# Side-chain swaps in a minibinder for a Nocardia CGNR zinc finger protein

The binder covers a patch of helices and loops on a zinc finger CGNR domain-containing protein from Nocardia. This surface is rich in acidic side chains, with aromatic rings and arginines among them, and the 67-residue minibinder lays two helices across it.

Target sequence: MCQTITGGVMPGSKIERISLALVATIGGRFTDTPVERLPDPGALRDWLARYGLDVAGCSDADLSAARELREAVYDLVEAAATGRPPRSAALATVDTAANQCDIPRKLVWDERTGFHLSHGRFSTDQALTSIARDAVDLVTGPERDRLHQCEAETCGTVFIAPAGGRPRRWCSSTTCGNRERVRAFRTRR

Starting binder: QSREERALRRLIRRITYEYKFLGIDYEEAVEEYKKYVKAQGLDVELYEKLAKEAKKALEKEEKEKKQ

All structures and binding effects described here are computed, and none is an experimental measurement. Each mutant is built on and compared with the current lead, initially the starting binder.

## F21R

The binder's F21, on its first helix, rests against target P34. What happens when arginine replaces the ring?

The swap is predicted to leave binding about the same and is not kept. R21 still lies against P34, suggesting that this contact does not require a ring.

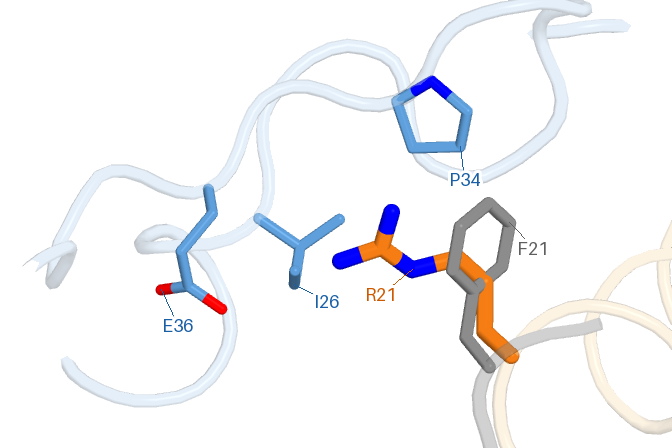
F21R, with the old side chain in gray, the new one in orange, and target I26, P34 and E36 in blue. Dashes in these pictures mark polar contacts in a single prediction; the description keeps to bonds found in a majority of the models.

## R3V and Y33F

Binder R3 forms a salt bridge with target E151 and leans on the like-charged R169, while Y33, on the second helix, touches target R84. How do valine and phenylalanine fare?

Little change in binding is expected, and the current lead stays. V3 has no stable target contact, F33 touches target R84 and R87, and binder E32 also meets R87. R3's bridge and Y33's hydroxyl may be dispensable, or gains may offset losses.

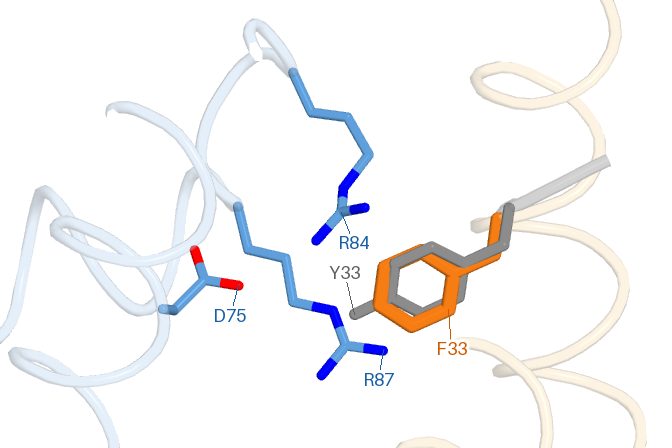
Y33F beside target D75, R84 and R87.

## E18Q

On the first helix, binder E18 pairs with target R87 but sits near the target's negative D75. Does neutralizing it help or hurt?

This swap is predicted to weaken binding greatly and is dropped. Q18 only grazes R87, so the salt bridge probably outweighs any repulsion from D75.

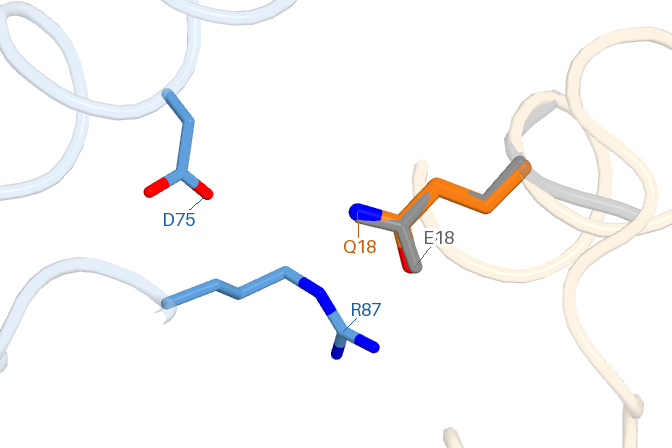
E18Q with target D75 and R87.

## R3K and R13F

Binder R3 bridges to target E151. R13, midway along the first helix, bridges to target D32 and E153, touches F30 and T154, and hydrogen-bonds to F30's backbone. Can lysine and phenylalanine stand in?

The mutant is expected to be a much weaker binder and is set aside. K3 makes no lasting contact, and F13 lies against F30 and E153 without the polar links. Losing those links is a plausible cause, though either swap could contribute.

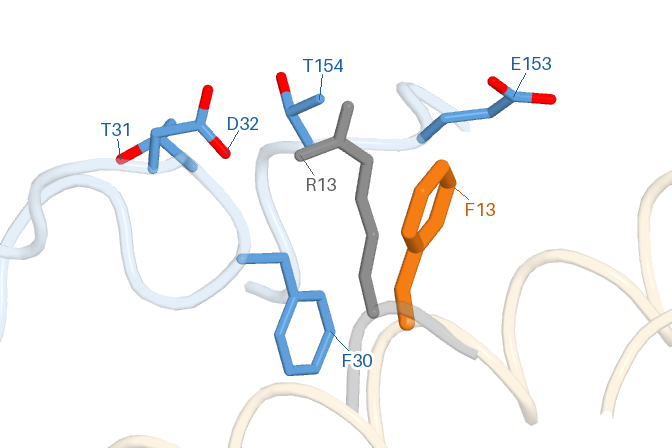
R13F among target F30, D32, E153 and T154.

## R3N and L22F

Binder R3 meets target E151 and R169, while L22, at the far end of the same helix, touches target E71. What follows from asparagine at one end and phenylalanine at the other?

Together they are predicted to weaken binding sharply, and neither is kept. No reliable bound arrangement emerges, so contacts cannot explain the loss.

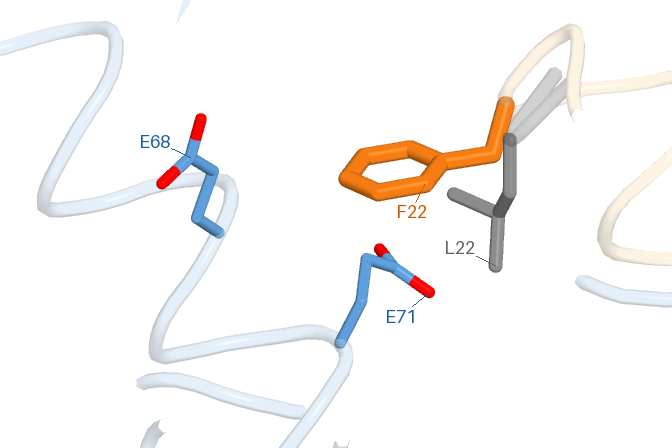
L22F near target E68 and E71.

## R13K

Lysine retains the charge with which binder R13 engages target D32 and E153. Is charge enough?

A weaker binder is expected, so arginine stays. K13 touches target F30 and E153 but loses the salt bridges and backbone hydrogen bond. Arginine's longer reach and broad, hydrogen-donating tip probably make those possible.

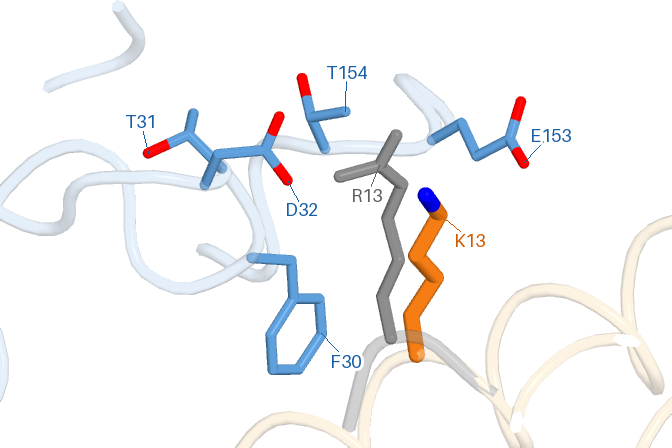
R13K alongside target F30, D32, E153 and T154.

## R13A and Y36F

Binder R13 links the target loops bearing F30 and E153. Y36, on the second helix, touches target R84 and hydrogen-bonds to the backbone of T82. What if both lose their polar groups?

The pair is predicted to weaken binding substantially and is discarded. A13 touches only F30, and F36 lies along target G83, R84 and P85 without the hydrogen bond. The lost polar contacts likely matter, but each swap's share is unknown.

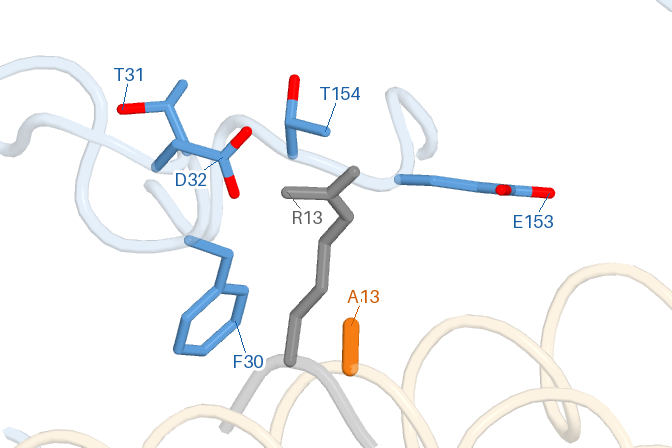
R13A with target F30, D32, E153 and T154.

## L22F

Binder L22 rests on target E71. How does phenylalanine do there when R3 is left intact?

Alone, it is still predicted to weaken binding greatly, so leucine remains. The binder again cannot be placed with confidence. The ring may be too bulky, and this swap could by itself account for the result with R3N.

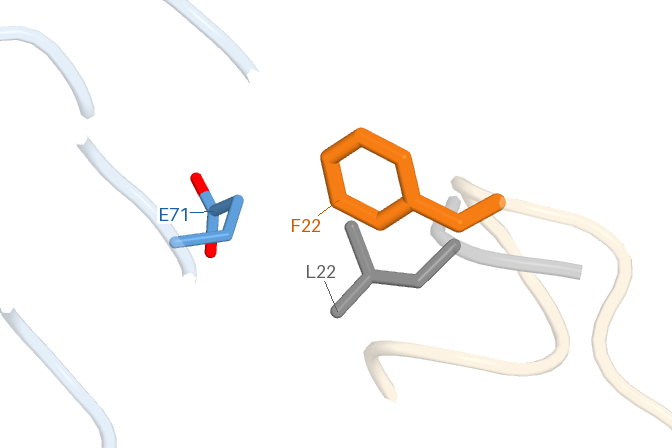
L22F next to target E71.

## R13N

Asparagine is short and neutral but can form hydrogen bonds. Can it take over binder R13's ties to target F30, D32 and E153?

This mutant is expected to be a weaker binder and is not adopted. N13 touches F30 and hydrogen-bonds to the backbone of E153, but forms no salt bridges. The site seems to favor charge, reach and hydrogen bonding together.

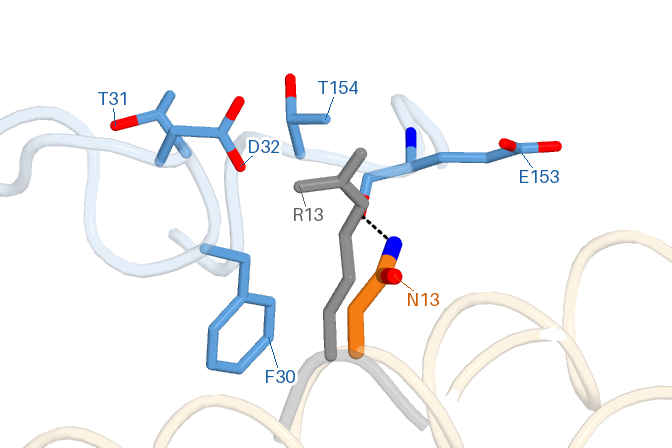
R13N amid target F30, D32, E153 and T154.

## Y17W

Binder Y17, on the first helix, nestles against target R29, P34 and E71 and hydrogen-bonds to E71. What does a larger ring do?

Tryptophan is predicted to weaken binding severely, and tyrosine stays. Without a dependable model of the complex, crowding and loss of the hydroxyl are only possible explanations.

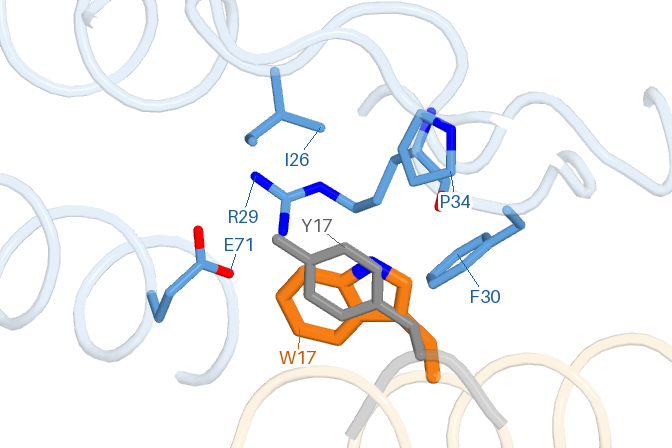
Y17W with target R29, F30, P34 and E71.

## R6L and R14K

On the first helix, binder R6 bridges to target E180 near the positive R183. Binder R14 lies against target F30 and Y74 and bridges to D75 and E78, close to R84. What comes of replacing both arginines?

The mutant is expected to be a stronger binder and becomes the current lead. L6 merely brushes the target. K14 keeps the packing and the D75 bridge, though near target R84 and R87. Binder Q1 and R10 gain hydrogen bonds to target R183 and Q149, respectively. Less repulsion from R183 or a better fit for lysine could be responsible.

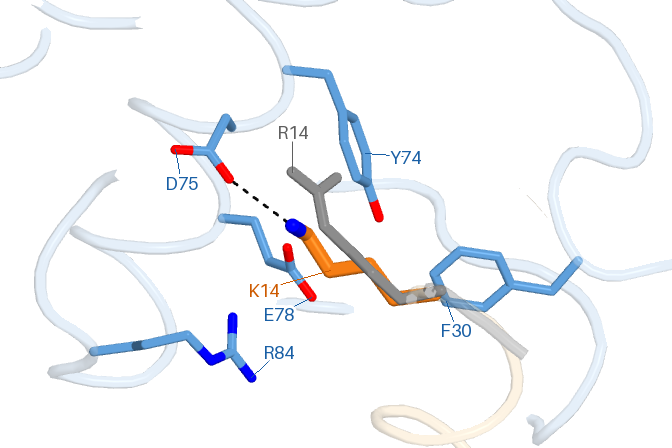
R14K among target F30, Y74, D75, E78 and R84.

## K14M and F21L

Binder K14 touches target F30, Y74 and E78 and bridges to D75, while F21 rests on target P34. Will methionine and leucine serve?

These swaps are predicted to weaken binding greatly and are dropped. The complex is too uncertain to read contacts from. Removing the charge beside D75 is a reasonable suspect, but F21L cannot be cleared.

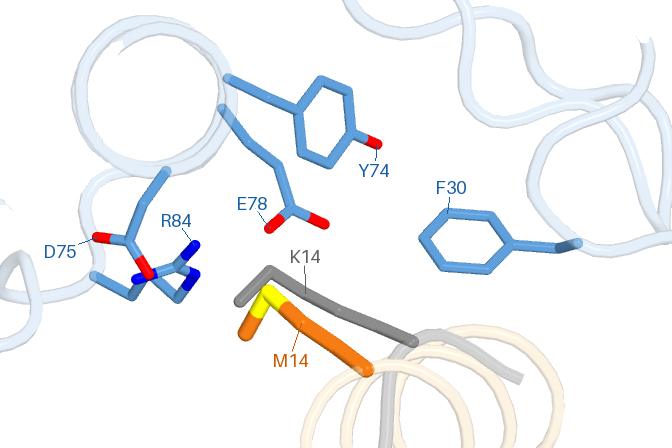
K14M beside target F30, Y74, D75 and E78.

## A29R

The binder's A29, on the second helix, hardly reaches target R87. What happens when it too becomes arginine?

The swap is predicted to strengthen binding, making this mutant the current lead. Binder R29 settles against R87 despite their like charges, binder L11 now touches target R84, and K14 is no longer close to R84 or R87. Arginines can stack, and the added packing may outweigh the repulsion.

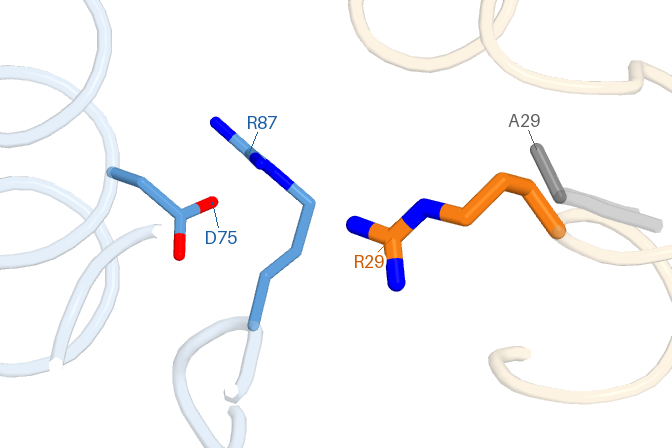
A29R near target D75 and R87.

## K14R and F21R

Binder K14 now bridges to target D75 and E78, and F21 still touches target P34. How does arginine at both positions compare?

A weaker binder is expected, and the current lead holds. R21 gains a salt bridge to target E36 but nears R70. R14 keeps the bridges while approaching target R84 and R87, and binder E18 loses its pairing with R87. Crowded positive charge may be the cost.

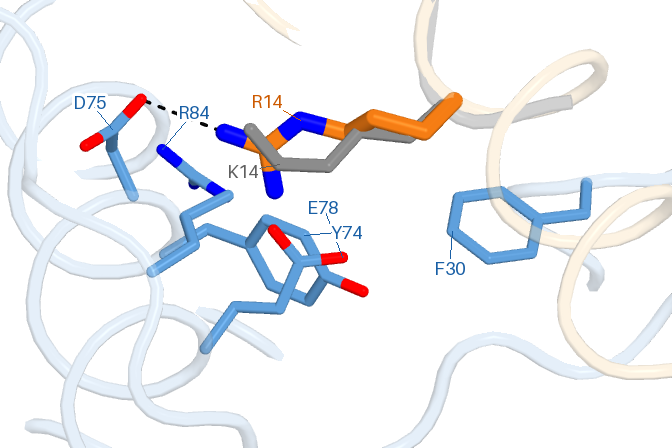
K14R with target F30, Y74, D75, E78 and R84.

## K14R

What if binder K14, set against target F30, Y74, D75 and E78, returns to arginine with F21 unchanged?

This alone is predicted to weaken binding, so lysine is retained. R14 comes near target R29, R84 and R87. Binder Y17 gains a hydrogen bond to target R29, but binder R10 and E18 lose their links to target Q149 and R87. The smaller lysine probably fits better among these arginines, which supports a role for R14K in the earlier gain.

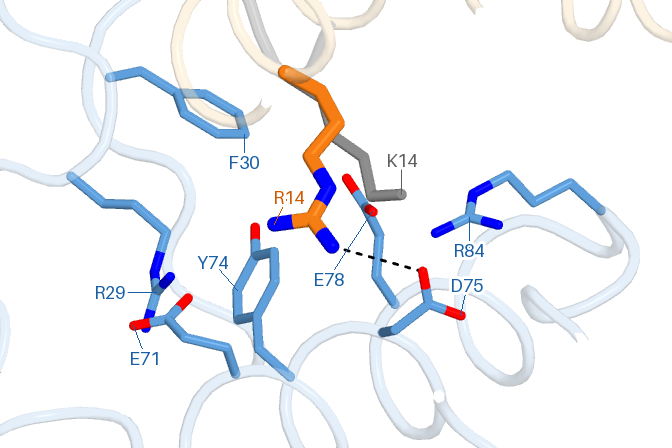
K14R amid target R29, F30, Y74, D75, E78 and R84.

## E18M

Binder E18 still bridges to target R87 beside D75. Can a flexible nonpolar side chain take its place?

The mutant is expected to be a weaker binder and is not kept. M18 leans on R87 without a salt bridge, while binder R10 loses its bond to target Q149 and K14 its contact with target Y74. As with glutamine, the missing negative charge is the likely cause.

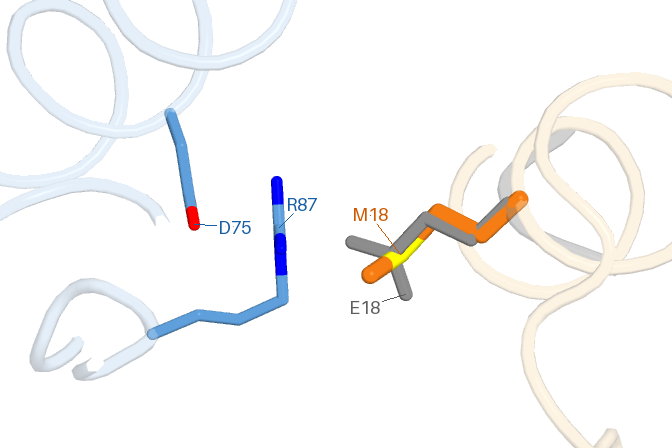
E18M beside target D75 and R87.

## The resulting design

The best design carries R6L, R14K and A29R and is expected to be a much stronger binder than the starting one.

Final sequence: QSREELALRRLIRKITYEYKFLGIDYEERVEEYKKYVKAQGLDVELYEKLAKEAKKALEKEEKEKKQ

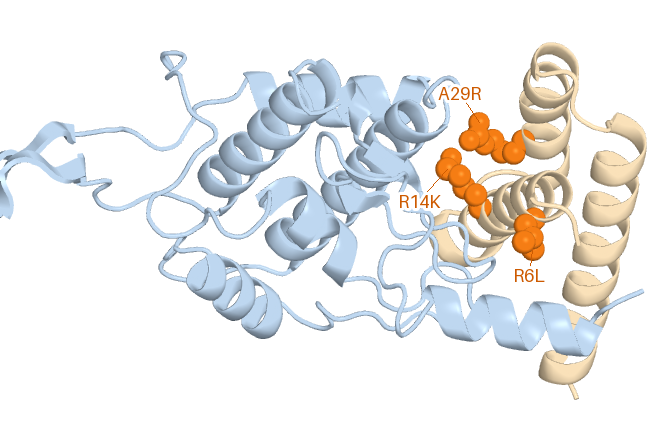
The whole complex, with the target in pale blue, the binder in pale orange and the changed side chains as orange spheres.

## What this target wants

The predictions favor a first helix whose charged side chains match the target in shape as well as sign. Binder position 13 prefers arginine, which reaches target E153 and the F30 backbone. Position 14 prefers lysine against target D75 and E78, and position 18 glutamate opposite target R87. Near target E71, the models favor tyrosine at 17 and leucine at 22.

On the second helix, arginine at 29 is favored against target R87. Leucine at 6 and tyrosine at 36 belong to the best design, but their effects are not isolated, and binder R9 and R10 touch the loop around target E153 without being tested. Position 21 accepts arginine in the starting binder, as positions 3 and 33 accept valine and phenylalanine together.

The predictions argue against replacing R13, removing the charge at 18, restoring arginine at 14, combining K14M with F21L, or placing bulkier rings at 17 and 22.